Nanobody substitutions against a Sphingomonas DUF3175 protein

The target was a DUF3175 domain-containing protein from Sphingomonas, possibly a single domain of it. The site combined helical surface with neighbouring loops.

Target sequence: MAAAHKWSLDVTEHSDALDLEKDVFTRDDPRAIALSLKRSAEHSHRRKGTPFQSAMSMLTFYINRAGEDLPAKQKKVLEKAKEELRAAFGR

Starting nanobody: QVQLQESGGGLVQAGGSLRLSCAASGSISSFDAMGWYRQAPGKQRELVAVIVLGSIRYADSVKGRFTISRDNAKNTVYLQMDSLRPEDTAVYYCNAALYEDPGREYWGQGTQVTVSS

The predicted pose of the binder on its target:
Amino acid sequence: MAAAHKWSLDVTEHSDALDLEKDVFTRDDPRAIALSLKRSAEHSHRRKGTPFQSAMSMLTFYINRAGEDLPAKQKKVLEKAKEELRAAFGR
Amino acid sequence: QVQLQESGGGLVQAGGSLRLSCAASGSISSFDAMGWYRQAPGKQRELVAVIVLGSIRYADSVKGRFTISRDNAKNTVYLQMDSLRPEDTAVYYCNAALYEDPGREYWGQGTQVTVSS
Repeated sequence: MAAAHKWSLDVTEHSDALDLEKDVFTRDDPRAIALSLKRSAEHSHRRKGTPFQSAMSMLTFYINRAGEDLPAKQKKVLEKAKEELRAAFGR
Repeated sequence: QVQLQESGGGLVQAGGSLRLSCAASGSISSFDAMGWYRQAPGKQRELVAVIVLGSIRYADSVKGRFTISRDNAKNTVYLQMDSLRPEDTAVYYCNAALYEDPGREYWGQGTQVTVSS
């Protein structure tokens, strides 16, 4: 029955977010965060965009959603993780 | 169309507890972020607790007293509020979003929490 309903006009959407490792965004090493996101993106069966696009989008989304009360130190770690993520993907 | 419906607010004495619920209905079956914000009269809306991509964040002012949780099967997020204080008095808003488009965020209408001394 699932296959018969996947075309349903009820327009039900599901997130294509990656399966992330536990506590990835609270780690204190920008490179460790980036490599974790890279692993998750490269092994995902649900990803719609490129591994880099998905990983970078999720990191940015987390920063924006959690960033209002993030300690300044952790915010800097996550912004540095963007640079490490670009490096890990050769960008 | 997506609707977020909060419930569980009310009047409670200091030291008491409340549990807020926010049920999502409509065309989206899961969200990448769900959480709670609050706004007291004359103040800016502030984060209380959020689950973002599986990671939980709390405002420092509620850490240890409030617990956020989510039931994905019901598309519902909860806020258990213990050891309530008068300064927790505010309208509590549910928020939900998807990571692919920051403009795809949704807000509930809010539920009043009043903590009397």

Numbering runs sequentially along each chain, without an antibody scheme. All structures and outcomes came from computer modelling, and none was measured. Each variant was compared with the template, the best design up to that point. Substitutions always refer to the binder.

The first variant combined S30->G and A33->Y in CDR1 with V52->I in CDR2. S30 had hydrogen-bonded to the target's S15 backbone, A33 had lain against target F61 and R65, and V52 against those two and Y62. The set was predicted to be helpful and became the template. The pose shifted, G30 only grazed target R46, Y33 kept alanine's partners, and I52 also reached target A66. Fuller packing may have contributed, but no single substitution could be credited.

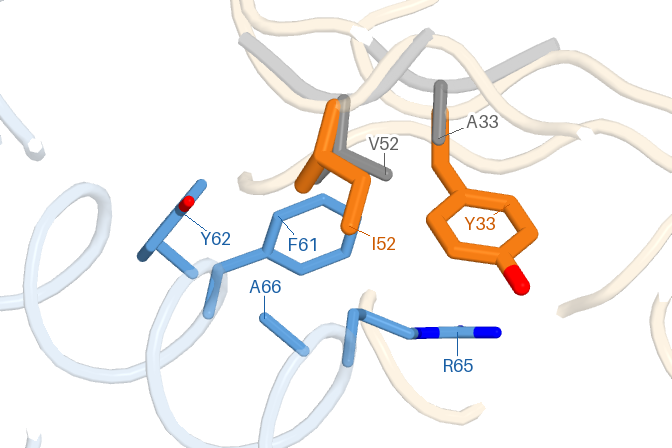
V52->I and A33->Y by target F61, Y62, R65 and A66, with the old binder laid onto the new pose; old side chains are gray, new ones orange and target residues blue. In every panel, a dashed line is a polar contact in that particular model; the discussion ignores those that don't recur across predictions.

L53->E in CDR2 came with L98->N and E105->Y in CDR3. L53 had sat among target L20, F25, M58 and F61, L98 had brushed target R46 and F61, and E105 had formed a salt bridge with target R65. Together they were predicted to be very harmful. The binder docked differently, with E53 by target Q53, S54 and S57, Y105 by target T60 and K82, and N98 without a steady partner. Charging a hydrophobic contact and removing a salt bridge were both plausible causes.

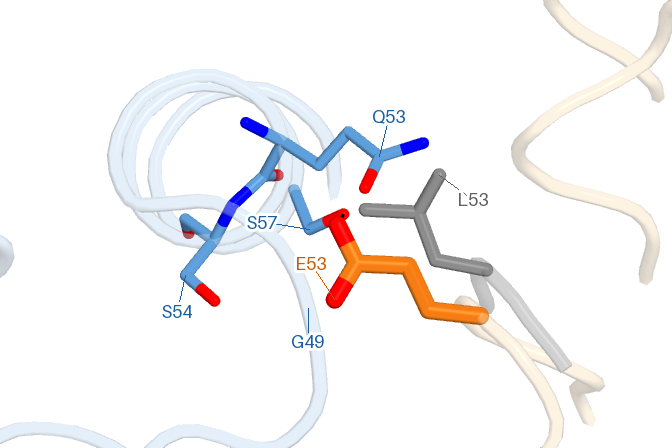
L53->E with target G49, Q53, S54 and S57, the old binder laid onto the new pose.

Within CDR2, I52->V, I56->Y and R57->M were tried together. I52 had covered target F61, Y62, R65 and A66, while I56 had no steady contact. R57 had lain along target A66, D69 and L70, hydrogen-bonding to the D69 backbone. This combination was predicted to be strongly harmful, and no reliable pose emerged. Methionine cannot donate arginine's hydrogen bond, which may have been part of the cost.

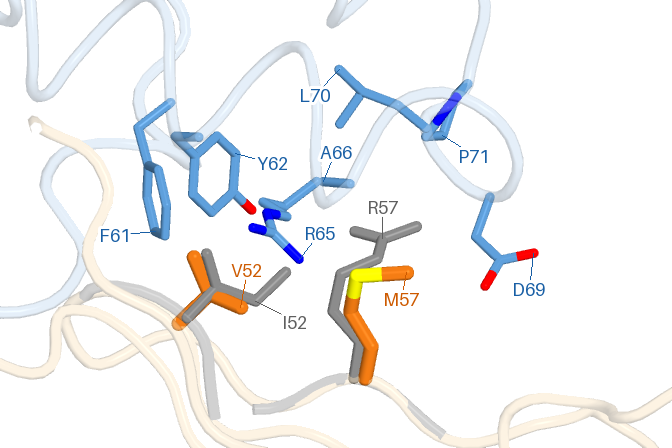
R57->M and I52->V laid onto the template's pose, near target F61, Y62, R65, A66, D69 and L70.

Y33->D replaced the ring resting on target F61 and R65. It was predicted to be very harmful. In a shifted pose, D33 formed a salt bridge with R65 but left F61, and the binder's D32 lost its salt bridge to target R46. The new charge pair apparently could not make up for nonpolar contact with F61.

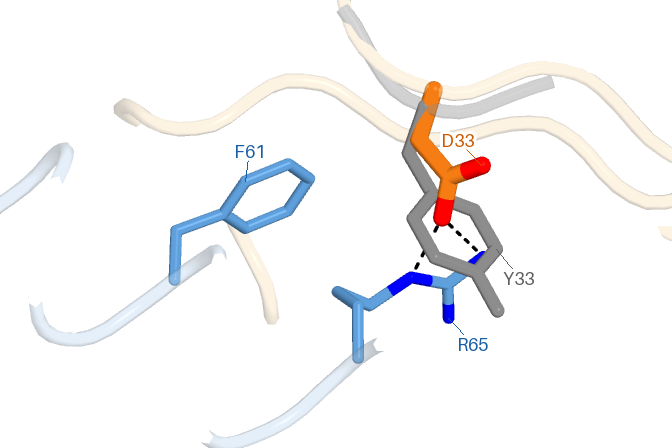
Y33->D with target F61 and R65, the old binder laid onto the new pose.

Y33->I was paired with R57->L, changing the residue on target F61 and R65 and the one bonded to the target's D69 backbone. The pair was predicted to be harmful. The binder took another pose, with I33 on target T60 and F61 and L57 on target T12 and F61. Losing the arginine anchor may have allowed the move, although the two effects were not separated.

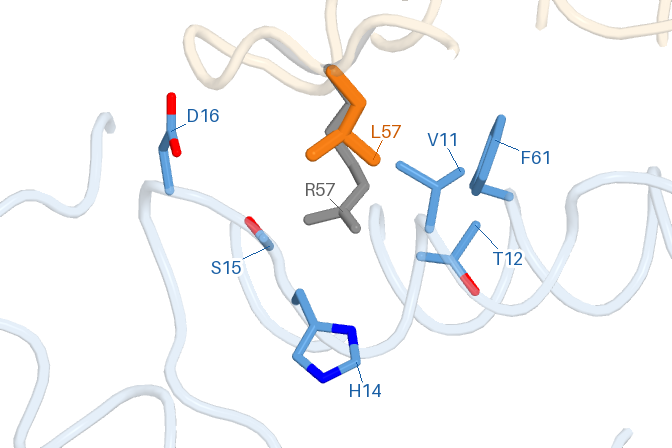
R57->L with target V11, T12, H14, S15, D16 and F61, the old binder laid onto the new pose.

Next came S55->A in CDR2 and Y99->W in CDR3. S55 had skimmed target F25 and Y62. Y99 had nestled among target L18, R46, S57, M58 and F61 and hydrogen-bonded to target S54. Their joint effect was predicted to be very harmful. The pose shifted, A55 had no steady contact, and W99 occupied much the same patch without the hydrogen bond, suggesting that the tyrosine hydroxyl mattered.

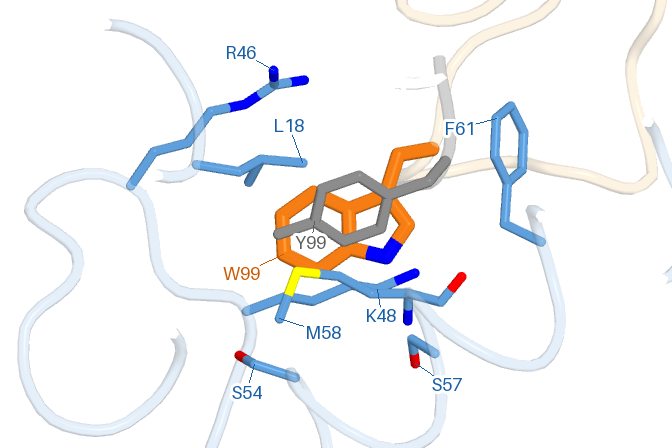
Y99->W among target L18, R46, K48, S54, S57, M58 and F61.

A59->K in CDR2 accompanied L98->N. A59 had no steady partner, and L98 lay just at the edge of target R46 and F61. The pair was predicted to be helpful, and both entered the template. N98 remained peripheral and K59 only brushed target D69, but the binder's D60 gained packing and a backbone hydrogen bond with D69. Lysine may have eased the approach of those two acids, though its share of the gain was unresolved.

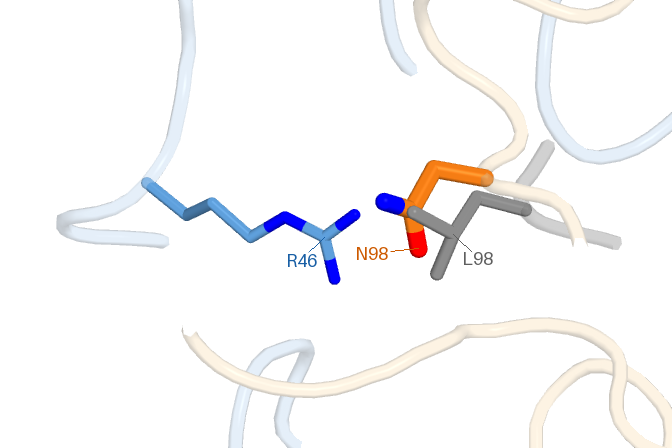
L98->N beside target R46.

L53->D and G54->L altered adjacent CDR2 positions. L53 had filled the patch of target L20, F25, M58 and F61, whereas G54 had made no steady contact. The variant was predicted to be highly harmful and could not be placed with confidence. An acid probably suited that greasy patch poorly, and replacing glycine may also have strained the loop.

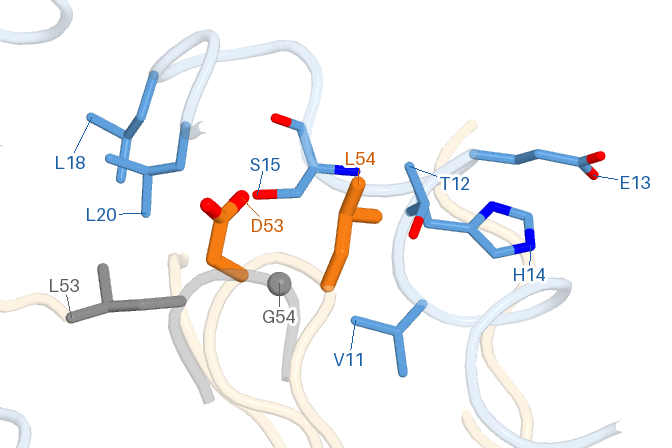
L53->D and G54->L laid onto the template's pose, near target V11, T12, E13, H14, S15, L18 and L20.

Y33->A restored the starting residue where tyrosine had leaned on target F61 and R65. This was predicted to be very helpful and was carried forward. A33 touched both residues still, while the binder's D32 gained contact with target F61 and its R57 with target Y62. A small nonpolar side chain seemed to let its neighbours settle closer. The first variant may therefore have gained despite its tyrosine.

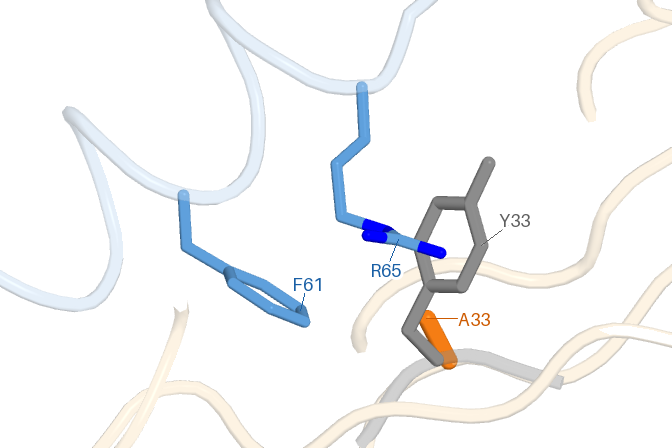
Y33->A against target F61 and R65.

Y99->W was then made alone. The tyrosine had touched target L18, R46, S54, S57, M58 and F61, hydrogen-bonding to S54. The substitution was predicted to be harmful. Tryptophan also reached target R47 and K48, but the hydrogen bond vanished, the pose shifted, and the binder's E100 left K48. Wider contact apparently did not replace the tyrosine's fit.

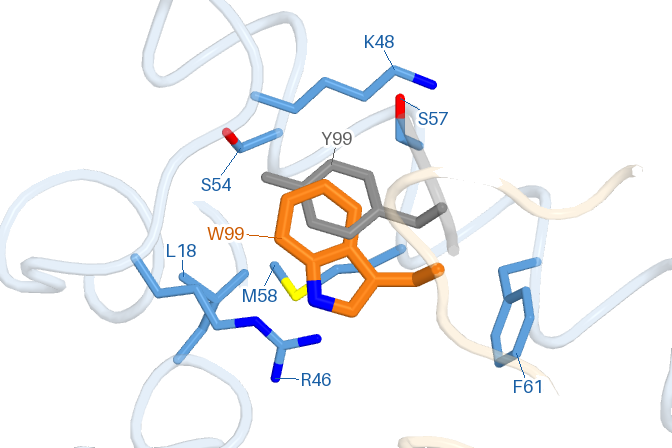
Y99->W with target L18, R46, K48, S54, S57, M58 and F61.

G54->I added a branched side chain where glycine had only grazed target W7. It was predicted to be strongly harmful. I54 met target L20 and the binder's I52 regained target A66, so the contacts did not explain the loss. The loop may have needed a backbone shape that glycine adopts easily.

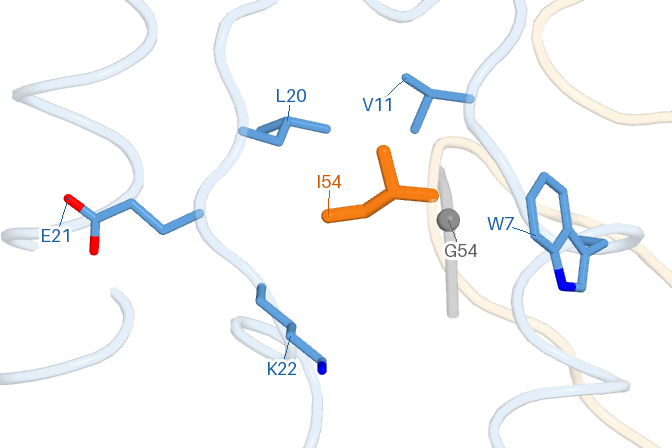
G54->I near target W7, V11, L20, E21 and K22.

I52->T was combined with Y58->R in CDR2. I52 had rested on target F61, Y62 and R65, and Y58 had lightly touched target D69. These were predicted to be very harmful, leaving no dependable pose. A smaller, polar threonine may have covered the aromatic surface poorly, but the arginine could also have been responsible.

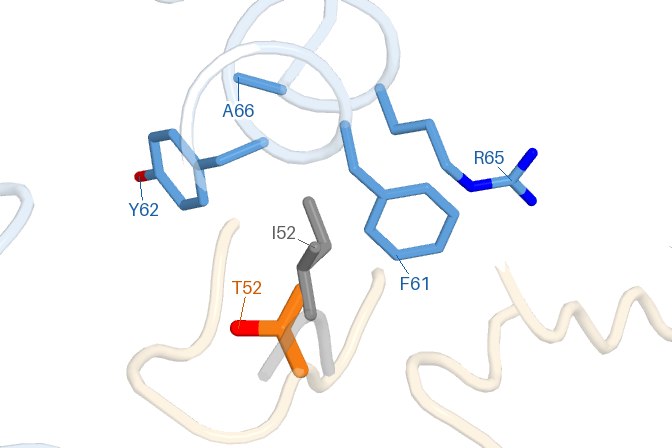
I52->T laid onto the template's pose, by target F61, Y62, R65 and A66.

Y99->D exchanged the ring spanning target L18, R46, S54, S57, M58 and F61 for a short acid. The change was predicted to be very harmful. D99 hydrogen-bonded to target S57 but touched only that residue and F61. The pose shifted and the binder's D60 lost its bond to target D69. Aspartate was probably too small and polar to fill the space.

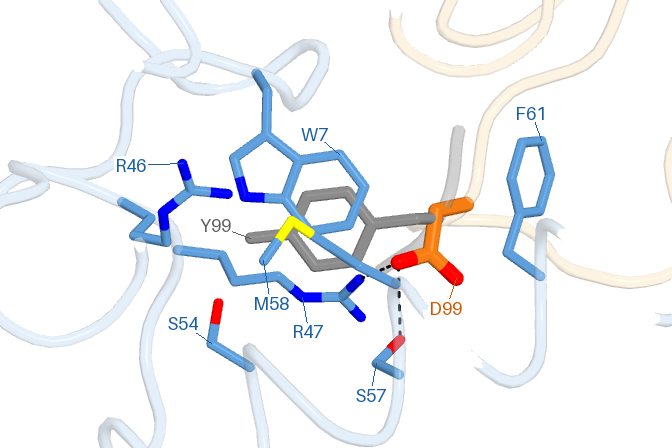
Y99->D with target W7, R46, R47, S54, S57, M58 and F61.

F31->M in CDR1 was joined with Y99->W. F31 had no steady target contact, while Y99 had held its broad patch and its bond to target S54. The two were predicted to be strongly harmful. M31 found no partner, W99 lost that bond along with target L18 and R46, and the shifted binder lost hydrogen bonds to target A66 and D69. The loss exceeded that of tryptophan alone, so F31 may have supported the loop's shape.

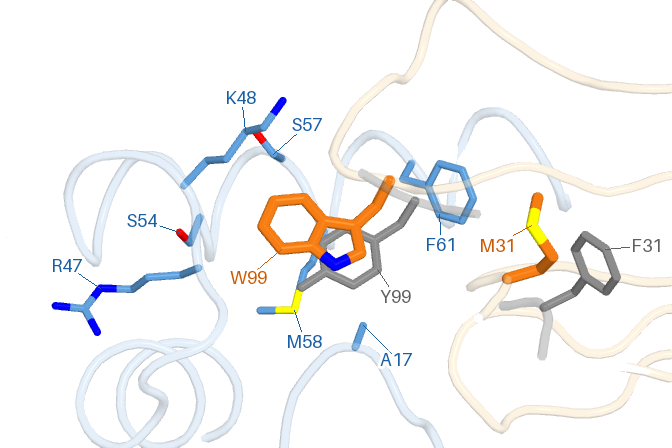
Y99->W and F31->M with target A17, R47, K48, S54, S57, M58 and F61.

V50->S changed a CDR2 residue in faint contact with target R65. It was predicted to be harmful. Serine made the same faint contact, leaving the result unexplained at the interface. Valine might have helped pack the binder itself.

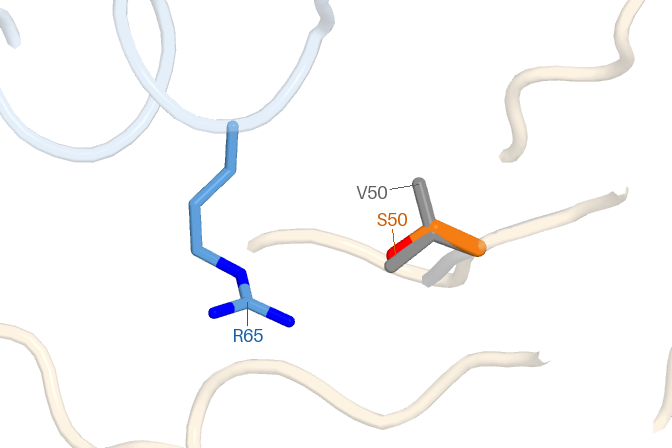
V50->S beside target R65.

S55->G, Y99->W and E100->D were made together. S55 had brushed target F25 and Y62, Y99 had bonded to target S54, and E100 in CDR3 had lain against target K48. The trio was predicted to be very harmful. G55 lost contact and W99 lacked the hydrogen bond, while D100 kept K48 and added a salt bridge to target R46. In the shifted pose, the binder's R57 lost its contact with target Y62 and its bond to target A66. These losses may have outweighed the new charge pair.

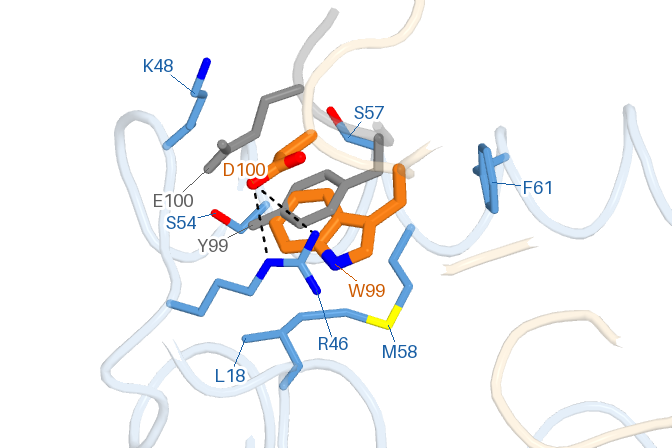
Y99->W and E100->D with target L18, R46, K48, S54, S57, M58 and F61.

The best design was the template left by Y33->A, carrying S30->G, V52->I, A59->K and L98->N. It was predicted to be far better than the start, with a confidently modelled interface.

Final nanobody: QVQLQESGGGLVQAGGSLRLSCAASGSISGFDAMGWYRQAPGKQRELVAVIILGSIRYKDSVKGRFTISRDNAKNTVYLQMDSLRPEDTAVYYCNAANYEDPGREYWGQGTQVTVSS

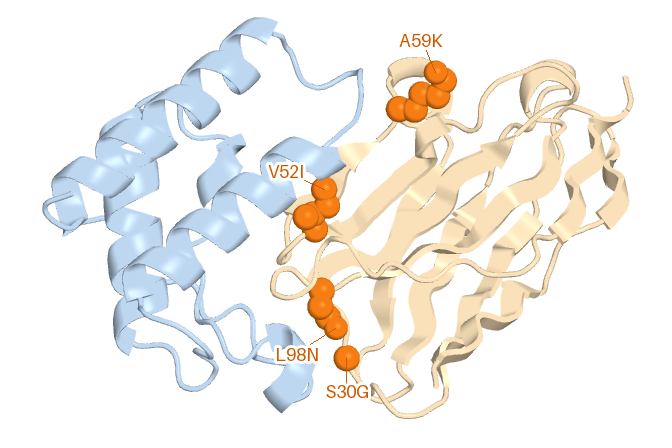
The final complex, with the target pale blue, the binder pale orange and side chains differing from the start as orange spheres.

The predictions favored a binder that surrounded target F61 with well-sized, largely nonpolar side chains. Single substitutions supported a small alanine at binder position 33, valine at 50, glycine at 54, and tyrosine at 99, which both packed broadly and bonded to target S54. Combined substitutions pointed less firmly to isoleucine at 52 over target F61 and Y62, leucine at 53 in the hydrophobic patch, and arginine at 57 bonding to the target's A66 and D69 backbone. Around this core, binder D32 paired with target R46, and binder N95 and E105 held target R65. K59 and N98 were favored as a pair. The predictions argued against acids at 33, 99 and probably 53, against bulk at 33 and 54, and against tryptophan at 99, even where these added a contact or a salt bridge.